Designing a nanobody against YedF

Our target is the sulfurtransferase-like selenium metabolism protein YedF from Heliorestis: MKKTETMTLPESYTVGSEESITSVETDLVLHKSTIYFLKSDSIGQGSEELGKVLIKSFFYTLAEADQVPGTIILLNRAVLLACEESPVLESLLALEERGTQILSCGTCLDYYKMKEKVVSGKVSNMYTLVELLNSATKVVSL

Our starting binder is a nanobody of 114 residues: QVQLQESGGGLVQAGGSLRLSCAASGSLSSNYAMGWYRQAPGKQREFVAISFGSLTKVAGSVKGRFTISRDNAKNTVYLQMNSLEPEDTAVYYCNVMLYLENYWGQGTQVTVSA

Predicted complex (target, then binder):
Amino acid sequence: MKKTETMTLPESYTVGSEESITSVETDLVLHKSTIYFLKSDSIGQGSEELGKVLIKSFFYTLAEADQVPGTIILLNRAVLLACEESPVLESLLALEERGTQILSCGTCLDYYKMKEKVVSGKVSNMYTLVELLNSATKVVSL
Amino acid sequence: QVQLQESGGGLVQAGGSLRLSCAASGSLSSNYAMGWYRQAPGKQREFVAISFGSLTKVAGSVKGRFTISRDNAKNTVYLQMNSLEPEDTAVYYCNVMLYLENYWGQGTQVTVSA
Repeated sequence: MKKTETMTLPESYTVGSEESITSVETDLVLHKSTIYFLKSDSIGQGSEELGKVLIKSFFYTLAEADQVPGTIILLNRAVLLACEESPVLESLLALEERGTQILSCGTCLDYYKMKEKVVSGKVSNMYTLVELLNSATKVVSL
Repeated sequence: QVQLQESGGGLVQAGGSLRLSCAASGSLSSNYAMGWYRQAPGKQREFVAISFGSLTKVAGSVKGRFTISRDNAKNTVYLQMNSLEPEDTAVYYCNVMLYLENYWGQGTQVTVSA
């Protein structure tokens, strides 16, 4: 099997070339209708210790990616990720700066007594979160 | 390694103003978070303000009175504290978040007298 098309097809593309390439920040893509839906402050259902390492790695990698989601929804224990002292706070701030909307469940924050401790994103409610999930074109749940 | 140097603390009467500054040096990336936390005697450290790129966040308890700003060329963050109240008395710590690590300054005392 062979590839007949290449990016070296003139510039129309790669050309976008010196000028377009130098405005590379426009190549960093915000996928407005993509939602990342987090339900815990760890990833996976095995070791809790490993899951917490994985969530740090995941958000660090995502914040460095060329393509980022339009929305991150934080539910249940995941709301802690957006709060003071969170190990992923820098990564969430980086995503927010790139335009990602970070929404934390208000009821969940109340349960954990962390509503006044949110640093990244903002507090939302279940009605809004359901509306967003229903209108998303892609949902990645972790 | 990242080193942080705070300055600008002191004693001020209620209603007054202070400006804190914190300069970062060492192994810094092109983009990182800088901010301020504070700790009053016998209390847990609490968030005050943070700057990342074009984003600024300020704790609700000081919103409207405190403003954070940043000079990226000097790797320096400023906290303008207006309308100070005795409850603002604390040691203020500069914080840098870089590569998922937190770096802390030595702290500068702010004391607000009635």

We number sequentially along each chain, without an antibody numbering scheme. The site centres on a helical stretch of the target bearing Leu89, Glu90, Leu93, Ala94, Glu96 and Glu97. Around it lie Glu84, Glu85 and Val119 in loops, and the helical Lys56 and Tyr60. The binder meets it with CDR2, CDR3 and part of its framework. Every structure and binding outcome here is computed, and none is measured.

We begin in CDR3 with p.Leu100Asp. The leucine rests against the target's Lys56 and Tyr60 and makes a backbone hydrogen bond to Glu90. All told, the variant is predicted to bind about as well as the start, so we leave it aside. The aspartate only grazes the target's Lys56 and Pro87, but the binder's Tyr99 now reaches Tyr60, perhaps making up the loss.

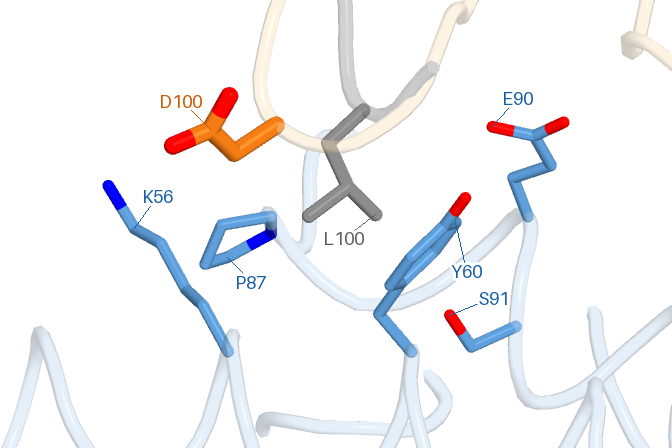
Here is p.Leu100Asp near the target's Lys56, Tyr60 and Glu90, with the old side chain gray, the new one orange and target residues blue. Here and below, any dashes link polar atoms that lie close in one sampled model; the description keeps to bonds found in a majority of the models.

Next is p.Ser54Tyr in CDR2, where the serine hydrogen-bonds to the target's Glu97 through both backbone and side chain. In terms of predicted binding, this is neither a gain nor a loss, and serine stays. Tyrosine keeps the backbone bond, adds one to Glu97's backbone and lies against that residue, apparently an even trade.

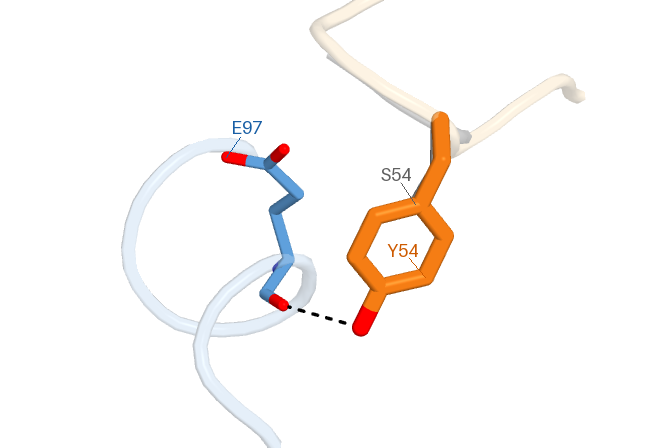
We see p.Ser54Tyr beside the target's Glu97.

Now take p.Lys57Phe + p.Leu98Asn. Lys57 in CDR2 forms a salt bridge with the target's Glu96, while Leu98 in CDR3 just brushes Glu90. The model reports severely impaired binding, and we drop the pair. It finds no reliable pose. Removing the charge partner of Glu96 is a plausible cause, though we cannot separate the two substitutions.

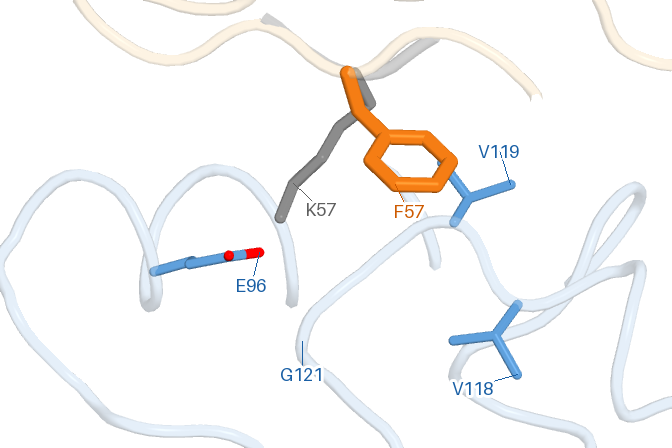
This overlay on the earlier pose shows p.Lys57Phe near the target's Glu96 and Val119.

With p.Tyr99Gly we remove a CDR3 side chain at a position that bonds to the target's Glu90 through its backbone. Predicted binding is better than that of the start, making this the best design so far. Glycine preserves that bond. The binder's Ala33 now meets Glu90, and its Lys57 touches Leu93 and bonds to the backbone of Val119, while backbone bonds from Phe47 to the target's Glu84 and from Leu100 to Glu90 disappear. Shedding the ring may let the binder settle differently.

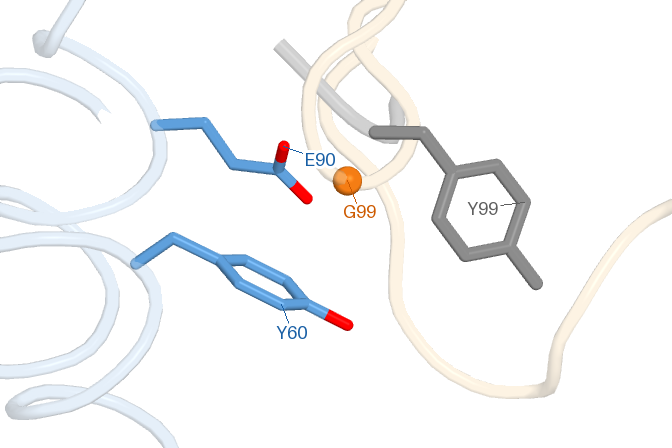
Here p.Tyr99Gly appears with the target's Tyr60 and Glu90.

On that background comes p.Leu55Tyr, replacing a CDR2 leucine that lies against the target's Leu93, Glu96 and Glu97. As far as modelled binding goes, this is highly detrimental, and we keep leucine. No dependable pose emerges, possibly because a long, rigid ring cannot fit where the branched side chain sits.

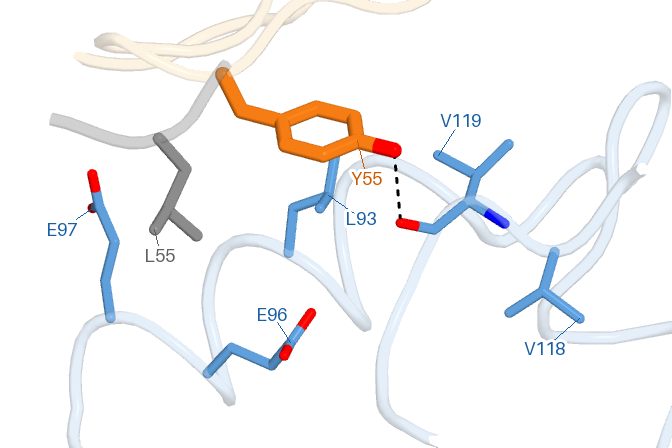
We see p.Leu55Tyr with the target's Leu93, Glu96 and Glu97.

Nearby, p.Phe52Tyr adds a hydroxyl to a CDR2 ring covering the target's Glu90, Leu93 and Ala94. This variant is expected to bind more tightly than the best design so far, and takes its place. Tyrosine holds those contacts and extends to Glu97. We can infer that a ring with a polar tip suits a greasy patch bordered by glutamates, although no new hydrogen bond appears.

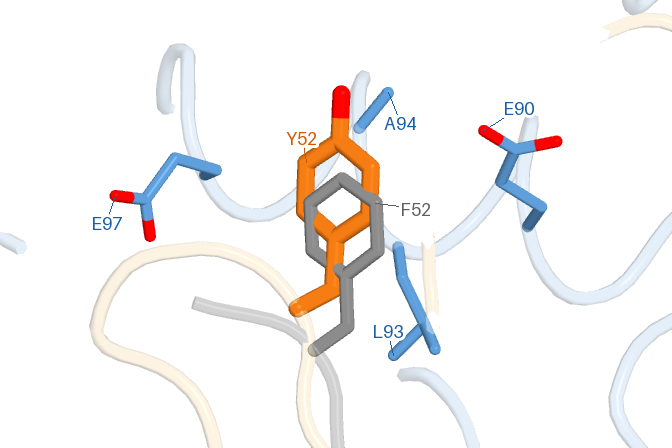
This view shows p.Phe52Tyr with the target's Glu90, Leu93, Ala94 and Glu97.

Then we have p.Tyr52Trp + p.Lys57Tyr. Tyr52 spans the patch we just saw, and Lys57 touches the target's Leu93 and Val119 while pairing with Glu96. All told, the variant is predicted to bind far more weakly, so it is discarded. The model cannot place it convincingly. Tryptophan may be too large, and we have again exchanged the lysine's charge for a ring; either could be responsible.

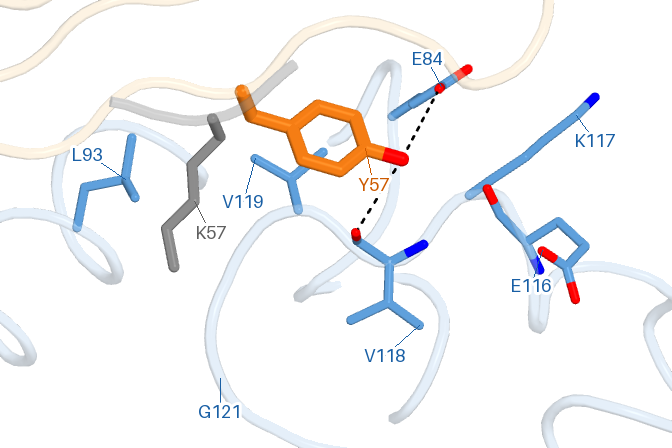
Here is p.Lys57Tyr near the target's Glu84, Leu93 and Val119.

Back in CDR3, p.Met97Leu changes a residue nestled against the target's Leu89 and Glu90. In terms of computed binding, it improves on the best design so far, and we carry it forward. Leucine touches the same residues, while the binder's framework Tyr37 gains contact with Glu84 and its Ala33 leaves Glu90. A less flexible hydrophobic side chain may fit here at a lower cost.

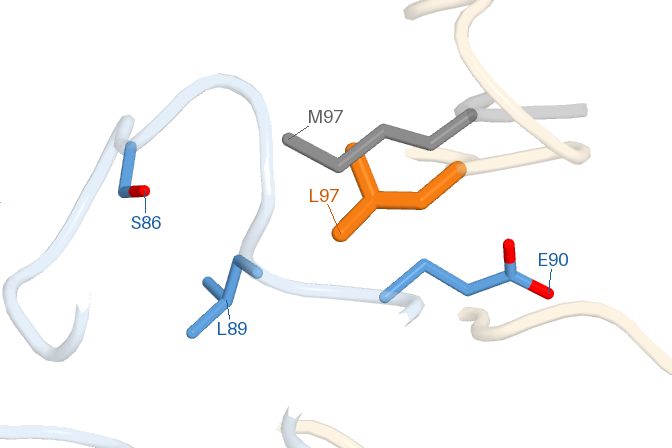
We see p.Met97Leu with the target's Ser86, Leu89 and Glu90.

In CDR1, p.Asn31Asp + p.Tyr32Ile alters two residues that only skim the target's Glu90. The model predicts greatly impaired binding, and neither is kept. The new residues skim Glu90 too, so contacts do not explain the result. Added negative charge near an acidic surface, or a change in loop shape, might.

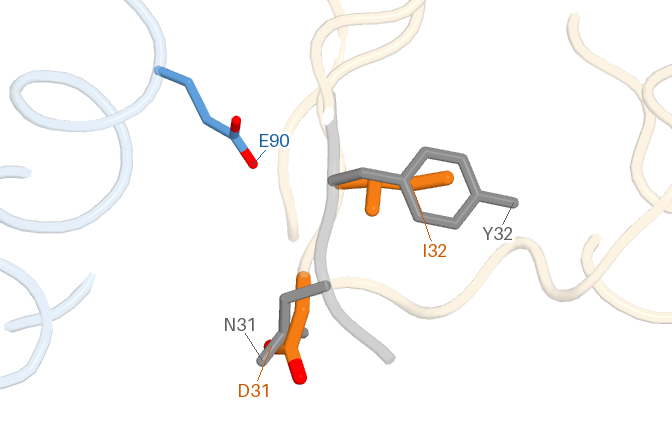
This view shows p.Asn31Asp + p.Tyr32Ile with the target's Glu90.

Consider p.Ile50Asp + p.Leu97Phe. Ile50 in CDR2 leans on the target's Leu93, and Leu97 on Leu89 and Glu90. Predicted binding is much worse than that of the best design so far, which stands. There is no trustworthy pose to inspect. A charge against a leucine is usually costly, and phenylalanine could crowd the helix.

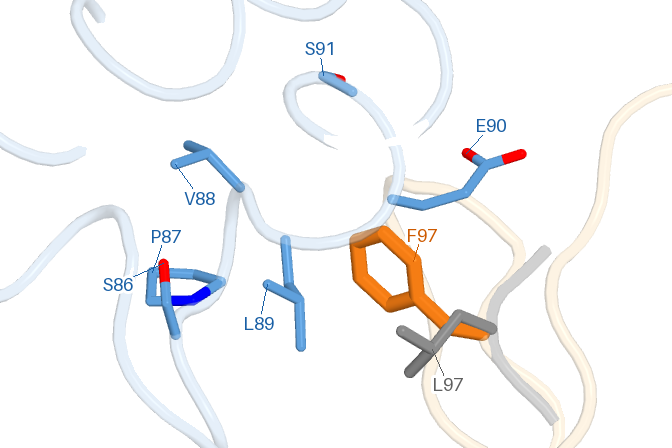
Laid onto the earlier pose, p.Leu97Phe appears by the target's Ser86 through Ser91.

The same two positions, with the same contacts, change in p.Ile50Leu + p.Leu97Ser. As far as predicted binding goes, this is strongly detrimental, and we pass it over. Leu50 touches the target's Leu93 and Val119, but Ser97 loses Leu89 and scarcely reaches Glu90, and the binder's Leu55 comes off Leu93. Lost hydrophobic packing is a likely reason, though neither substitution is tested alone.

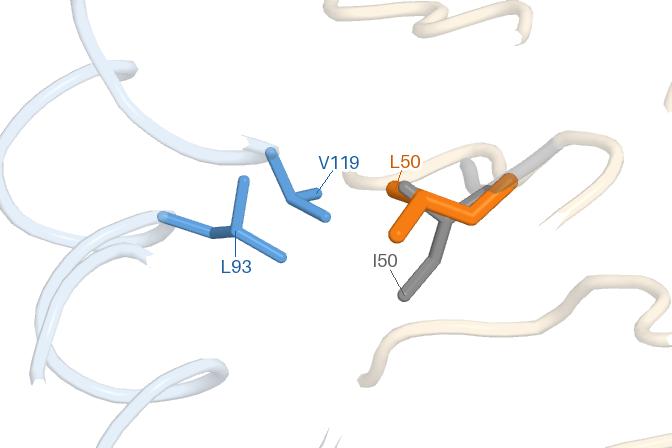
Here is p.Ile50Leu with the target's Leu93 and Val119.

With p.Leu98Gln we replace a CDR3 residue that hardly meets the target's Glu90. The variant is expected to bind much like the best design so far, so leucine remains. Glutamine is equally peripheral, although the binder's Ile50 loses contact with Leu93. This tolerance of an amide hints that Lys57 was the more costly change in the earlier pair with p.Leu98Asn.

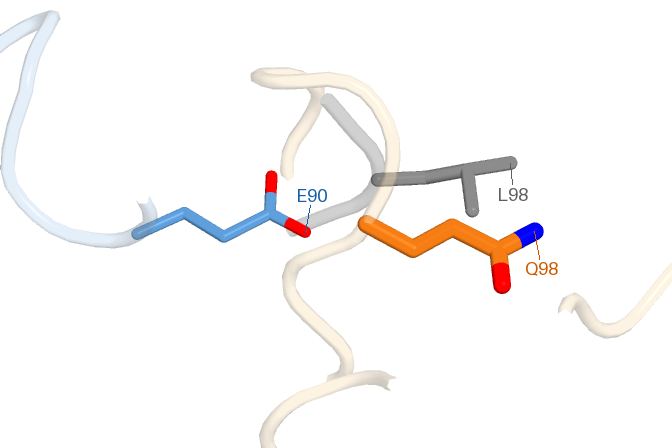
We see p.Leu98Gln beside the target's Glu90.

Next comes p.Tyr52Glu + p.Gly99Tyr. Tyr52 covers the target's Glu90, Leu93, Ala94 and Glu97, and Gly99 bonds to Glu90 through its backbone. All told, the variant is predicted to bind much more weakly, and we reject it. It yields no credible pose. Since our starting design docks with Tyr99, suspicion falls mainly on placing a glutamate between two target glutamates.

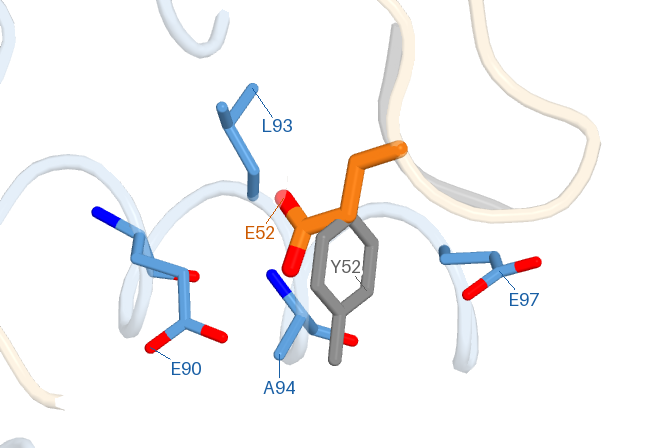
This overlay on the earlier pose shows p.Tyr52Glu with the target's Glu90, Leu93, Ala94 and Glu97.

In p.Tyr52Phe + p.Ser54Asp, the ring over that patch loses its hydroxyl, and the serine bonded to the target's Glu97 becomes an acid. In terms of modelled binding, this is a large step backward, and we keep neither. Phenylalanine touches the same residues, and Asp54 retains the backbone bond but puts its charge close to Glu97. Repulsion probably compounds the reversal of an earlier gain.

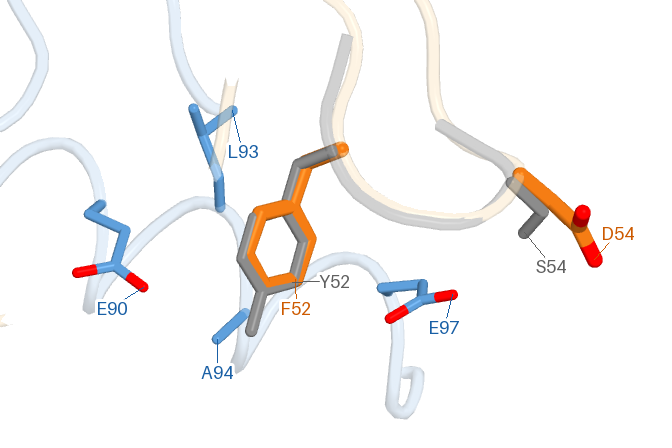
Here is p.Tyr52Phe + p.Ser54Asp with the target's Glu90, Leu93, Ala94 and Glu97.

Between those positions, p.Gly53Asp adds a side chain where the binder only just reaches the target's Glu97. The model predicts impaired binding, so glycine stays. The aspartate presses against Glu97, and the like charges probably outweigh the extra contact.

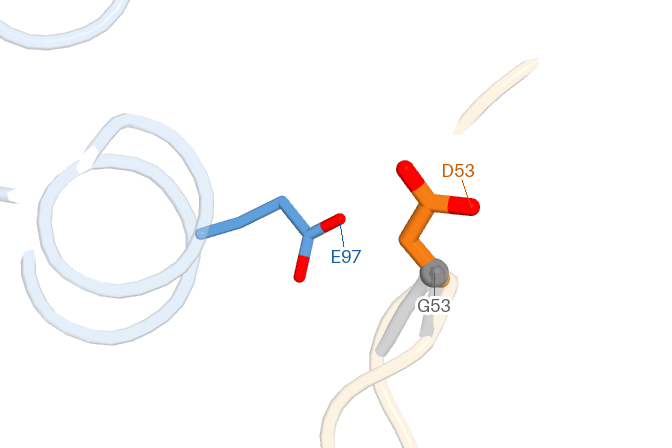
We see p.Gly53Asp beside the target's Glu97.

Now p.Tyr52Pro replaces the ring that lies across the target's Glu90, Leu93, Ala94 and Glu97. Computed binding is far worse than that of the best design so far, and tyrosine is retained. No convincing complex forms. Proline presumably leaves the patch uncovered and may also distort CDR2.

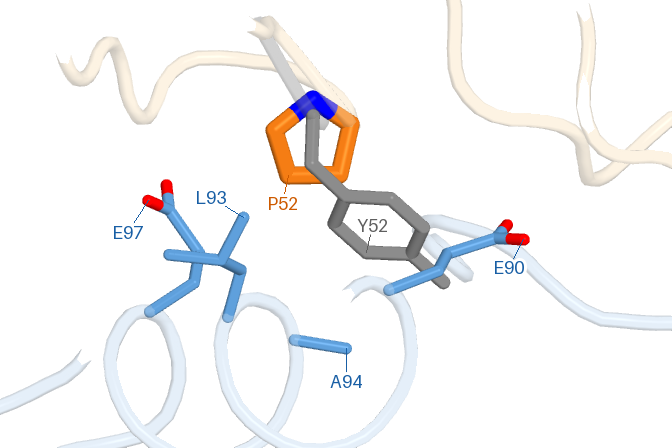
This view shows p.Tyr52Pro with the target's Glu90, Leu93, Ala94 and Glu97.

We turn to p.Asn31Ile + p.Val58Tyr. Asn31 in CDR1 grazes the target's Glu90, and Val58 in CDR2 makes no lasting contact. As far as predicted binding goes, the pair is beneficial, and we adopt it. Ile31 still only grazes Glu90 and Tyr58 has no consistent partner, so contacts offer no explanation, and we cannot credit either alone.

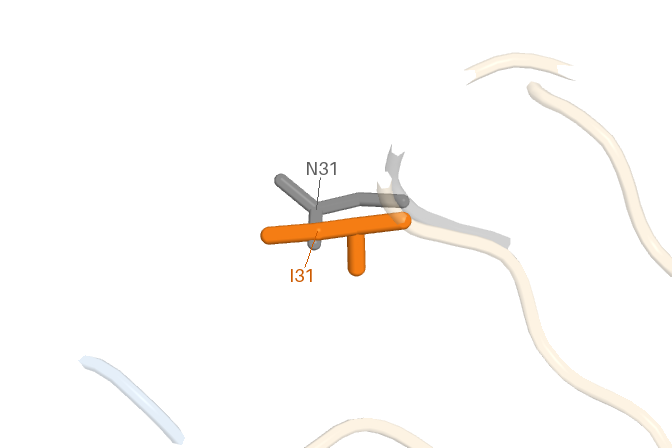
Here is p.Asn31Ile, with no target residue near enough to draw.

That variant is the best overall, carrying p.Asn31Ile + p.Phe52Tyr + p.Val58Tyr + p.Met97Leu + p.Tyr99Gly. Its interface is modelled with confidence, and it is predicted to bind far better than the start.

Its sequence is: QVQLQESGGGLVQAGGSLRLSCAASGSLSSIYAMGWYRQAPGKQREFVAISYGSLTKYAGSVKGRFTISRDNAKNTVYLQMNSLEPEDTAVYYCNVLLGLENYWGQGTQVTVSA

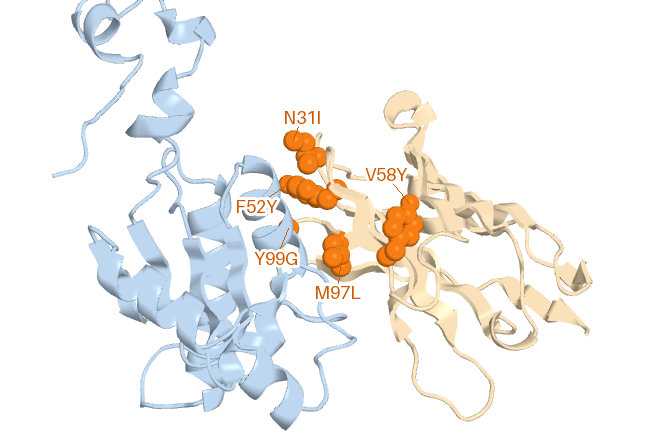
The whole final complex shows the target in pale blue, the binder in pale orange and the side chains that differ from the start as orange spheres.

So what does this target want? The predictions favor hydrophobic cover for its helix: tyrosine at binder position 52 over Leu93 and Ala94, leucine at 55 beside it, and leucine at 97 against Leu89. Ile50 also rests on Leu93, though it is only ever changed in pairs. Around this core, they favor partners for the target's glutamates, with the binder's Lys57 bridging to Glu96 and a neutral hydrogen-bonding residue at 54 facing Glu97. The framework's Tyr37, Arg45 and Phe47, never varied here, meet the target's Glu84 and Glu85. Glycine is preferred to tyrosine at binder position 99, while 98 and 100 each tolerate a polar replacement.

The predictions argue against acids at binder positions 52 to 54, tyrosine at 55 and proline at 52. With less certainty, since the evidence comes from pairs, they also discourage aromatics at 57 and either a much smaller or a bulkier residue at 97.